# Mutating a minibinder against a halobacterial ferredoxin

The starting design was a minibinder of 89 residues that lay with its second and third helices, and the loop between them, against a ferredoxin from Halobacteria.

Target sequence: MEFLDYEAIADRGWDLEDADLFAKAADADLAPADHGRLLVEPDESLLEAAENRGFSWPFSCRGGACANCAVYLVEGELSQPANHILSEEHAERGFRLSCNGYPLSEELKVVFNVKHLPELDELRLPPGPFRRAASE

Starting binder: PSHMPRFSEEELERRLEEMRRRYEELNRKHGPKYDREMVEDAAAFIKFLNKHGRLTKEEFREVFRNQFEEYGVKDADEAIDVLIDIFFN

Predicted starting complex, target first:
């Protein structure tokens, strides 16, 4: 899986839908946590794969009941056995939940940290002791 | 499949107070497993689910099992049964 932090996109005035988004990211000399590649094992969710490789991606409920872990799928296919919050329209636009997304393709390109996009407004679970990991 | 009802604000608060009372009973029975921060965080999550979620009983069990696991709470089935009793009946 190739990944890109949405904040890196926003900081540079890029568009999430730019066709050359990952090519521009490769030329931008980004930190390894902001742009990189990692292997997703068949039994790992995207969130678990990132955590197991030492990355800190946003999450809260871990159960598909909020959009805090949301990613934007640019290339590839995911199964989502638990999605209780994203609509069919969200999914058609490319949004997925990293906490319950499992790879169905050999290659994936995702933008993580998209929870603050207007499309996901009101779907975020507020921070609290039980949900502090993404805030810390 | 039976989904969690969408409660009014008043009815939801009454059920959350019952949840707090039932968890105090569990703490007396088993020793202090469910501290105040955990109970209030669960209350906030249930308010979110009442507003946005359409969980079945089975889905609700799984989500809360994951949440108690994040707290390091073992054998949380009885605590989850309390939530089901309060919010699905």
């Amino acid at each position: 899986m190739e990944f890109l932090d949405y904040e890196a996109i926003a900081d540079r005035g890029w568009d999430l839908e730019d066709a050359d988004l990952f090519a521009k990211a490769a030329d931008a000399d980004l930190a390894p946590a902001d742009h990189g590649r990692l292997l997703v094992e068949p039994d790992e969710s995207l969130l678990e794969a990132a955590e197991n490789r030492g990355f800190s991606w946003p999450f809260s409920c871990r159960g598909g009941a909020c959009a805090n872990c949301a990613v934007y799928l640019v290339e590839g296919e995911l199964s989502q056995p638990a999605n209780h919050i994203l609509s069919e329209e969200h999914a058609e636009r490319g949004f997925r939940l990293s906490c319950n997304g499992y790879p169905l393709s050999e290659e994936l390109k995702v933008v993580f940290n998209v929870k603050h996009l207007p499309e996901l407004d009101e779907l975020r679970l507020p921070p609290g002791p039980f949900r502090r990991a993404a805030s810390e | 499949p039976s989904h969690m009802p969408r409660f009014s604000e008043e009815e939801l608060e009454r059920r959350l107070e019952e949840m707090r009372r039932r968890y105090e009973e569990l703490n007396r029975k088993h020793g202090p497993k469910y501290d105040r921060e955990m109970v209030e965080d669960a209350a906030a999550f249930i308010k979110f689910l009442n507003k946005h979620g359409r969980l079945t009983k089975e889905e609700f069990r799984e989500v809360f099992r994951n949440q108690f696991e994040e707290y390091g709470v073992k054998d949380a089935d009885e605590a989850i049964d309390v939530l089901i009793d309060i919010f699905f009946n």

Along binder helix 2, E37 and D41 met target P129 and F130, while F45 and F48 covered a largely nonpolar patch formed by target C61, A65, C66 and L123 to L125. Binder H52 lay against target I85 and E122, and binder L55 and E59 against target H84. Further along helix 3, V63, Q67, E70 and Y71 reached target C61 to G63 and F130.

All structures and outcomes here are computed predictions, not measurements, and real binding may differ. Each trial was built on the best design so far, called the reference, and compared with it.

## Trial 1: D41R

Predicted affinity after D41R stood below that of the reference. Binder D41 had rested against target F130 and hydrogen-bonded to its backbone. With arginine the binder could not be placed reliably, perhaps because a long cation cannot replace a short hydrogen-bond acceptor.

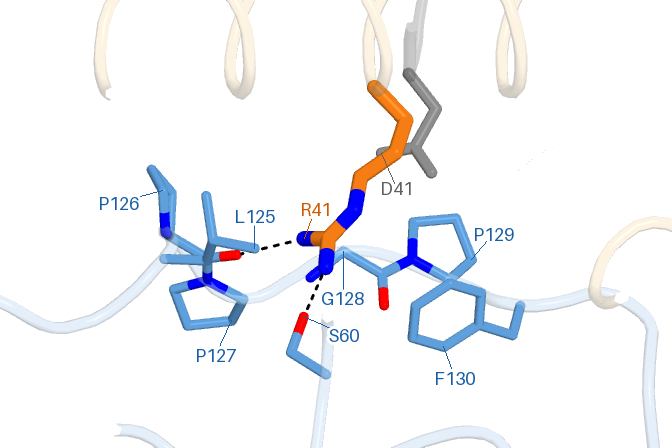
D41R near target G128, P129 and F130, with the old side chain gray, the new one orange and target residues blue. Each close-up shows one of several predicted models, with close polar atoms joined by dashes; the description keeps to bonds found in a majority of the models.

## Trial 2: E70W

With E70W, affinity was expected to stay about the same. Tryptophan gave up the salt bridge to target R62 but lay against both R62 and target F59, while binder E37 lost touch with target P129. New packing may have offset the losses. The mutation was not kept.

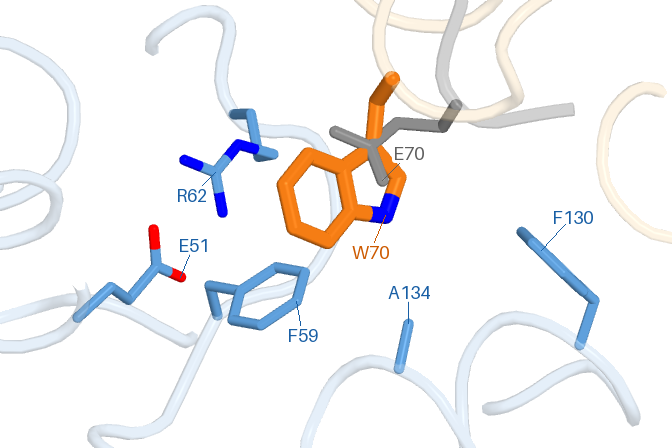
E70W beside target F59 and R62.

## Trial 3: F48S

Adding F48S was predicted to weaken binding. The binder's phenylalanine had nestled among target C66, L123, R124 and L125. Serine gave no dependable binding arrangement, probably being too small and polar to cover that patch.

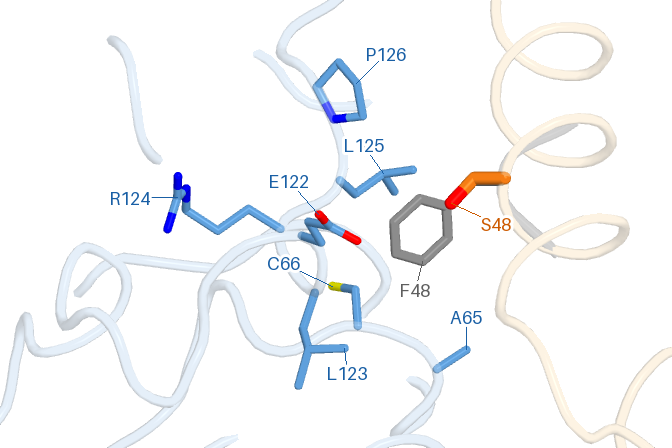
F48S laid onto the earlier design's pose, near target C66, L123, R124 and L125.

## Trial 4: F68Y+Y71A

Modelled affinity after F68Y+Y71A was roughly level with the reference, and neither mutation was retained. Binder position 68 lost its marginal contact with target F130, but alanine at 71 still reached F130. This suggested that the ring of binder Y71 was dispensable, at least in this pairing.

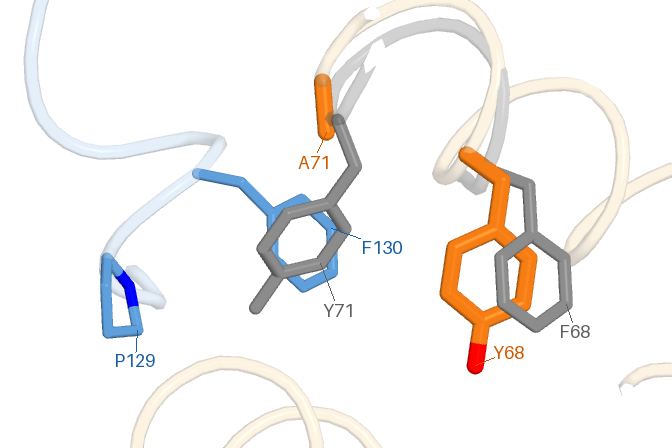
F68Y+Y71A near target P129 and F130.

## Trial 5: F48N

With F48N, affinity was expected to fall. As with serine, removing the ring from target C66 and the nearby leucines left the binder's placement uncertain. A somewhat larger polar side chain was apparently still no substitute.

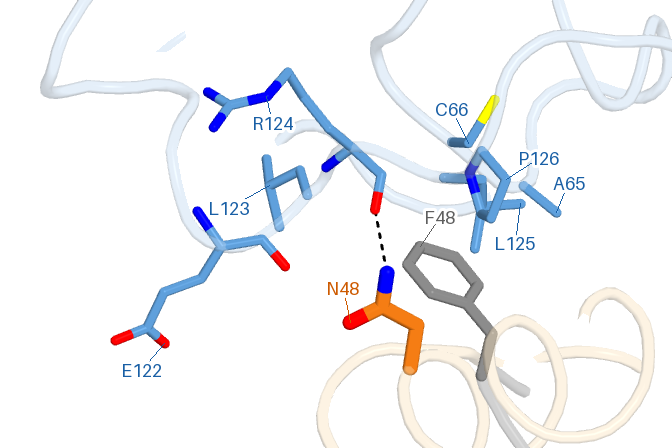
F48N near target C66, L123, R124 and L125.

## Trial 6: A44L+G53V

Adding A44L+G53V tightened predicted binding, and both mutations entered the reference. Binder G53 had made no lasting contact, whereas valine lay against target H84 and I85. Binder D41 also gained contact with target R131. Neither alanine nor leucine at 44 touched the target consistently. Valine's added nonpolar surface is a plausible explanation, but the two mutations were never separated.

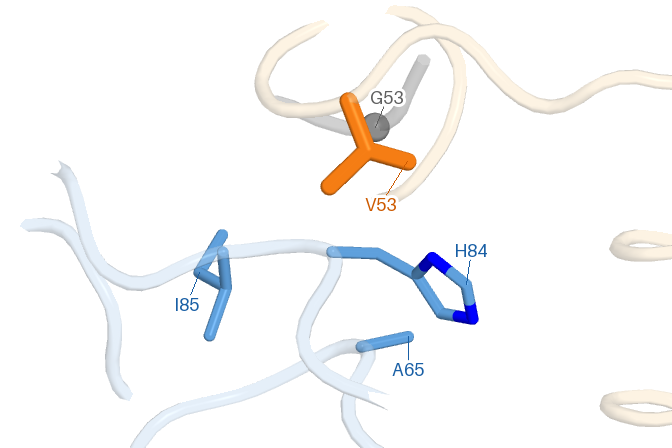
G53V beside target A65, H84 and I85.

## Trial 7: F48H

Computed affinity after F48H stood about level with the reference, so phenylalanine stayed. Histidine kept the contacts with target C66, L123 and L125, lost R124, and hydrogen-bonded to the backbone of target A65. Binder H52 gained target L123, while binder D41 stopped packing against target R131. Unlike serine or asparagine, this polar residue offered a ring, which probably preserved the fit.

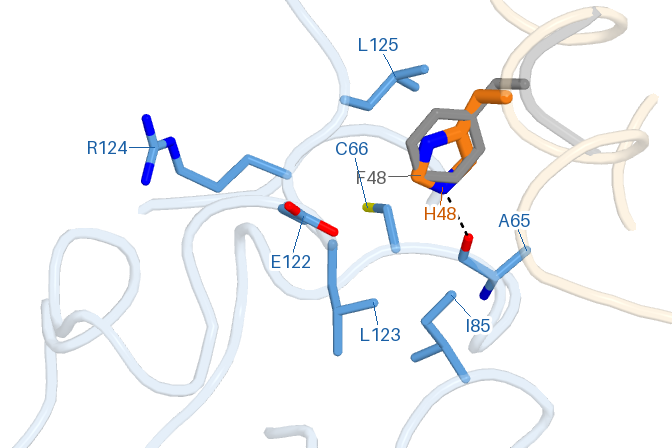
F48H among target A65, C66, L123 and L125.

## Trial 8: L55Q

With L55Q, affinity was predicted to drop sharply. Leucine in the binder's loop had leaned on target H84, and glutamine yielded no trustworthy complex. An amide may be a poor replacement for a hydrocarbon surface against that ring.

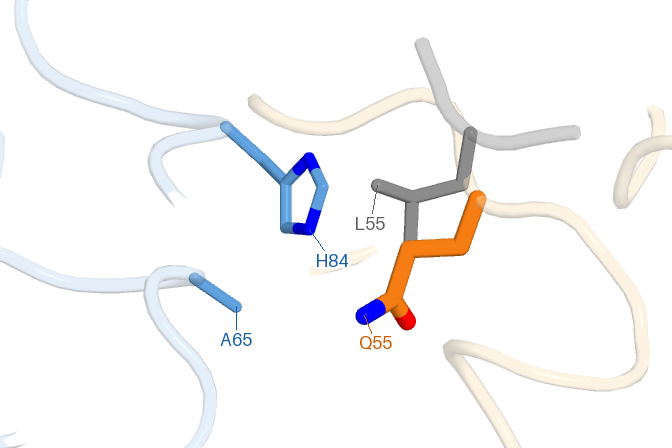
L55Q near target A65 and H84.

## Trial 9: Q67E

Adding Q67E made modelled binding tighter, and it was carried forward. In the reference, binder Q67 only grazed target C61 and R131; glutamate formed a salt bridge with R131. Binder D41 gave up its own packing and salt bridge with that arginine, and binder E70 lost packing against target R62. The new charge pair seemed to outweigh these losses.

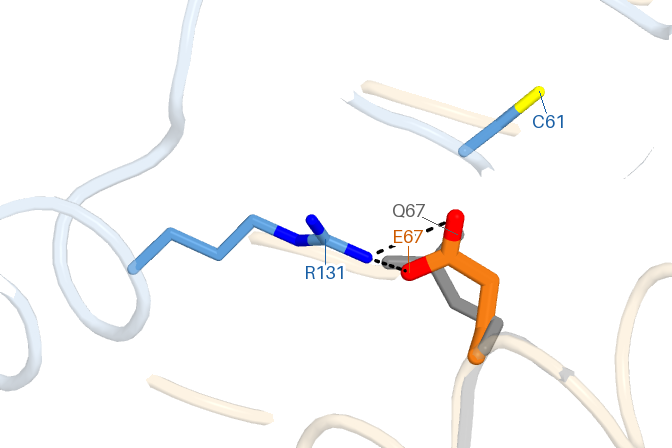
Q67E with target C61 and R131.

## Trial 10: E37S+H52I

Predicted affinity after E37S+H52I fell below that of the reference. Serine at 37 still touched target P129 and F130. Isoleucine at 52 kept target I85 but lost both the packing and the backbone hydrogen bond to target E122, while binder E70 regained target R62. Losing E122 was the likelier cause, although neither mutation was tried alone.

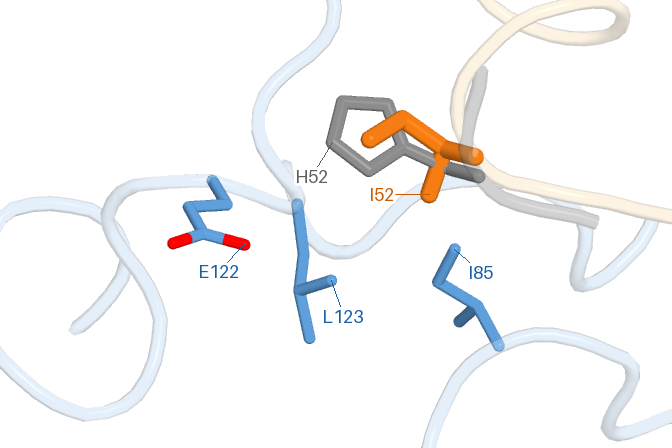
H52I near target I85, E122 and L123.

## Trial 11: P32V

With P32V, affinity was expected to decrease. Neither residue at this binder loop position made steady contact with the target. Even so, binder D41 lost its hydrogen bond to the backbone of target R131, while it gained target P129 and binder E70 gained target R62. Proline's rigidity may have helped position helix 2 from a distance.

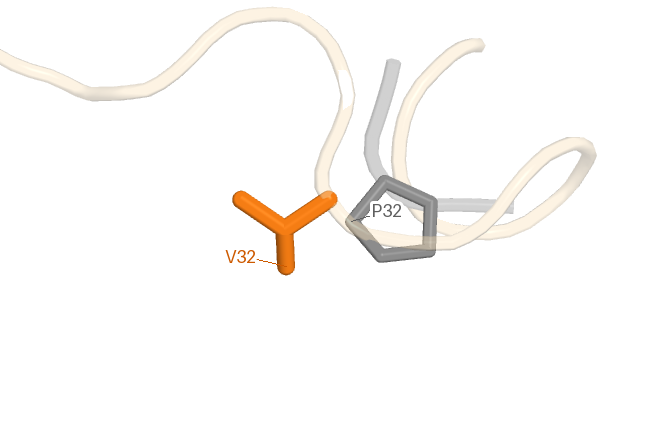
P32V, with no target residue close enough to be drawn.

## Trial 12: E59Y

Adding E59Y made little difference to predicted binding, and it was set aside. Tyrosine rested on target H84 as glutamate had, suggesting that this contact did not need a charge. Elsewhere, binder N66 gained a hydrogen bond to the backbone of target C61, and binder F45 lost target A65.

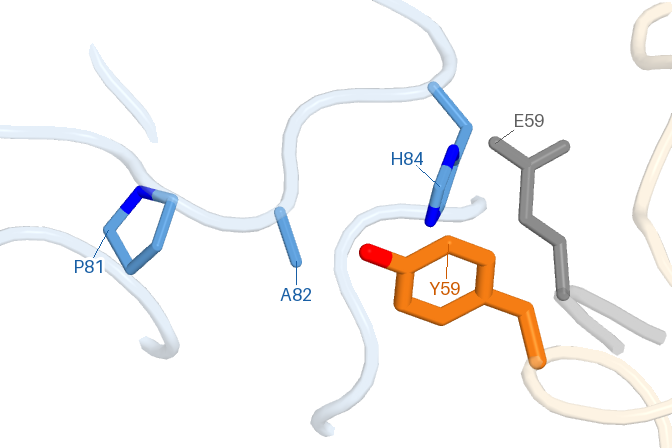
E59Y beside target P81, A82 and H84.

## Trial 13: F45Q+F48L

Computed affinity after F45Q+F48L stood far below that of the reference. Glutamine at 45 traded packing against target C61, A65 and L125 for a hydrogen bond to the A65 backbone. Leucine at 48 lost target R124 but kept its other neighbours.

Salt bridges appeared from binder D41 to target R132 and binder K51 to target E122, and binder H52 reached target L123. However, binder E37 and M38 lost target F130, and binder D41 lost target G128. New polar contacts apparently could not repay the lost packing, though the cost cannot be assigned to either mutation alone.

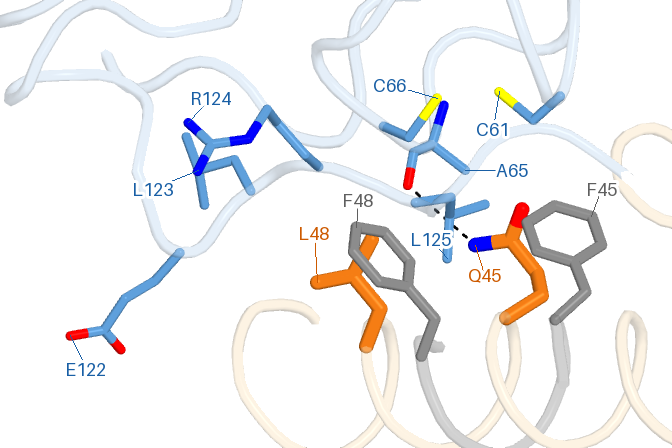
F45Q+F48L among target C61, A65, C66, L123 and L125.

## Trial 14: L55K

With L55K, affinity was expected to fall steeply. Leucine's contact with target H84 gave way to a complex with no reliable arrangement. Together with the glutamine result, this pointed to a need for a nonpolar side chain, whether to meet H84 or to support the binder's loop.

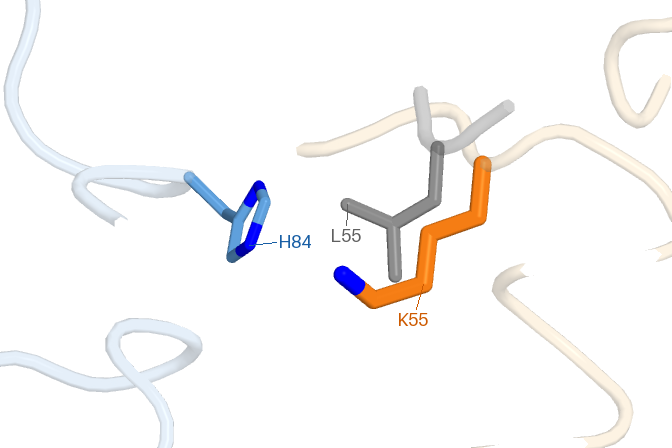
L55K beside target H84.

## Trial 15: D41R

Adding D41R to the updated reference weakened predicted binding. Aspartate had hydrogen-bonded to the backbone of target F130 and R131. Arginine instead bonded to target S60 and the P126 backbone, lying against L125 and G128. Binder Y71 gained target P129, but binder E37 and M38 left target F130, and binder E67 lost its salt bridge to target R131. Arginine thus found partners, seemingly at the expense of a better network.

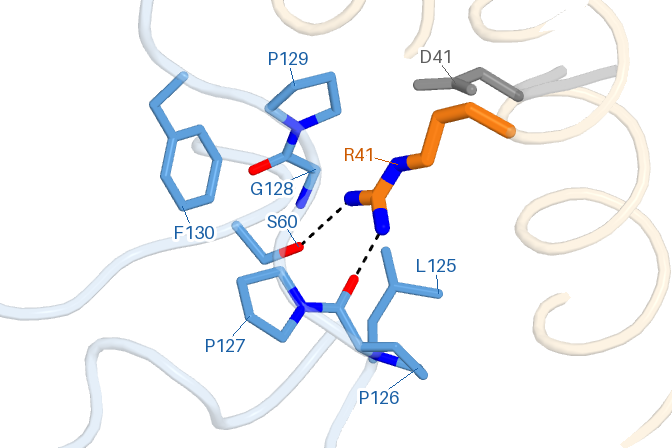
D41R near target S60, L125, P126, G128 and F130.

## Trial 16: F45N

Modelled affinity after F45N lay far below that of the reference. The ring had spanned target C61, A65 and L125, and with asparagine the binder had no convincing placement. This single mutation supported the idea that binder position 45 needs nonpolar bulk.

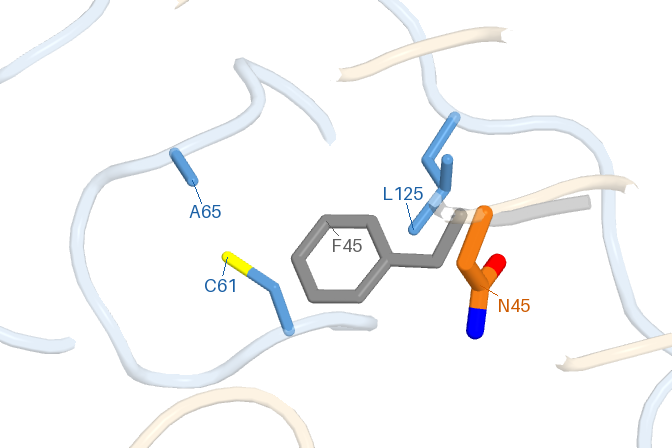
F45N near target C61, A65 and L125.

## Trial 17: V53F

With V53F, affinity was predicted to decrease greatly. Valine had fitted against target H84 and I85, whereas phenylalanine left the docking uncertain. Both are nonpolar, so the ring's size or shape was the probable difficulty.

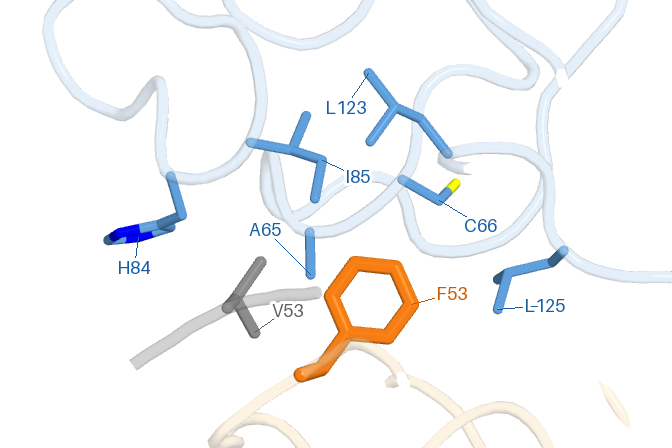
V53F near target H84, I85 and L123.

## Trial 18: F48H

Adding F48H to the current reference tightened predicted binding, and it was kept. Histidine again hydrogen-bonded to the backbone of target A65 and retained C66, L123 and L125, while giving up target I85 and R124. Binder H52 again gained target L123.

The binder differed from that of trial 7 only by Q67E, and this time no contact was lost elsewhere. With binder E67 holding target R131, the new hydrogen bond may have become a net gain.

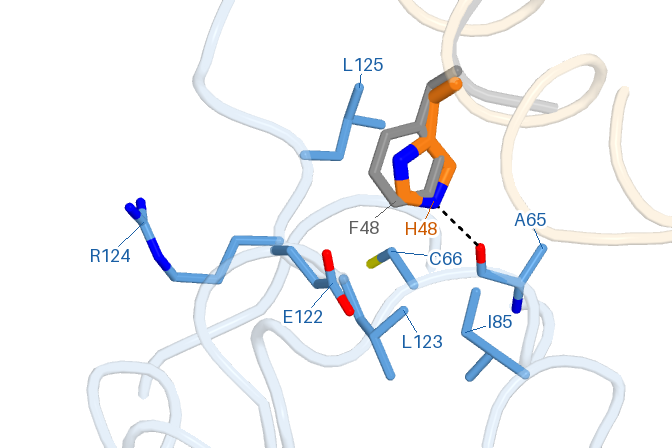
F48H among target A65, C66, I85, L123 and L125.

## Trial 19: N66L

Predicted affinity after N66L stood above that of the reference, and the mutation was retained. Both asparagine and leucine only brushed target C61, R62 and G63, so the contacts did not explain the gain. Leucine's greater preference for helices might have steadied binder helix 3.

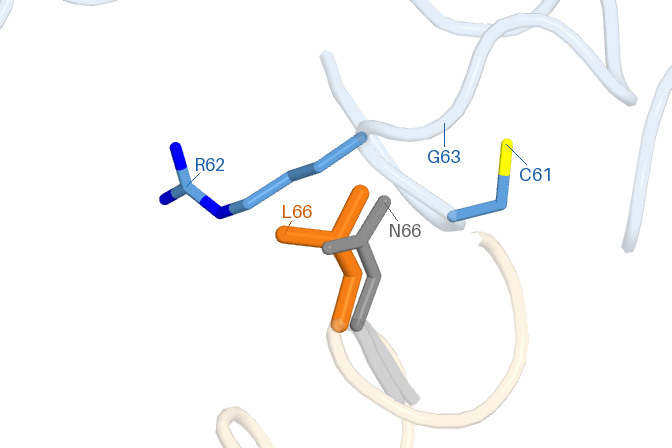
N66L near target C61, R62 and G63.

## The resulting design

The best design carried A44L+F48H+G53V+N66L+Q67E. It was predicted to bind far better than the starting design, with a confidently modelled interface.

Final binder: PSHMPRFSEEELERRLEEMRRRYEELNRKHGPKYDREMVEDAALFIKHLNKHVRLTKEEFREVFRLEFEEYGVKDADEAIDVLIDIFFN

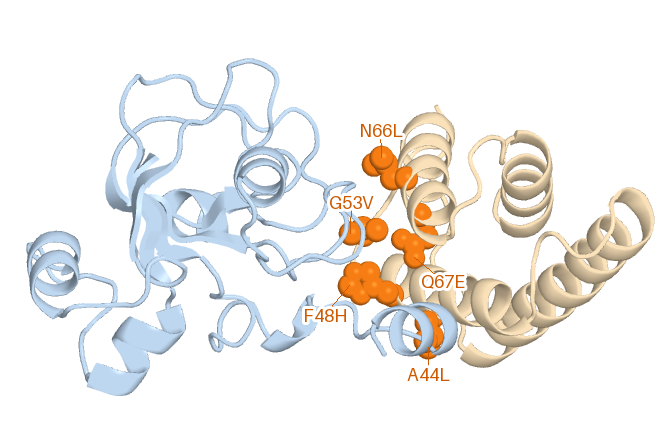
The whole final complex, with the target pale blue, the binder pale orange and side chains that differ from the start as orange spheres.

## What this target wants from a binder

The predictions favored rings over the target patch of C61, A65, C66, L123 and L125. That meant phenylalanine at binder position 45, and phenylalanine or histidine at 48, with histidine ahead once E67 was present. Against target H84 and I85, they favored aliphatic residues in the binder's loop: leucine at 55 and a compact valine at 53, the latter introduced together with L44.

Around target F130 and R131, the preferred binder residues were acidic, with D41 accepting backbone hydrogen bonds and E67 pairing with the arginine. The models also favored binder P32 and L66 despite little direct contact and, less certainly, H52 for its bond to target E122. Binder positions 59, 68, 70 and 71 tolerated the changes tried.

The predictions argued against small polar residues at binder positions 45 and 48, glutamine or lysine at 55, a bulky ring at 53, and arginine at 41.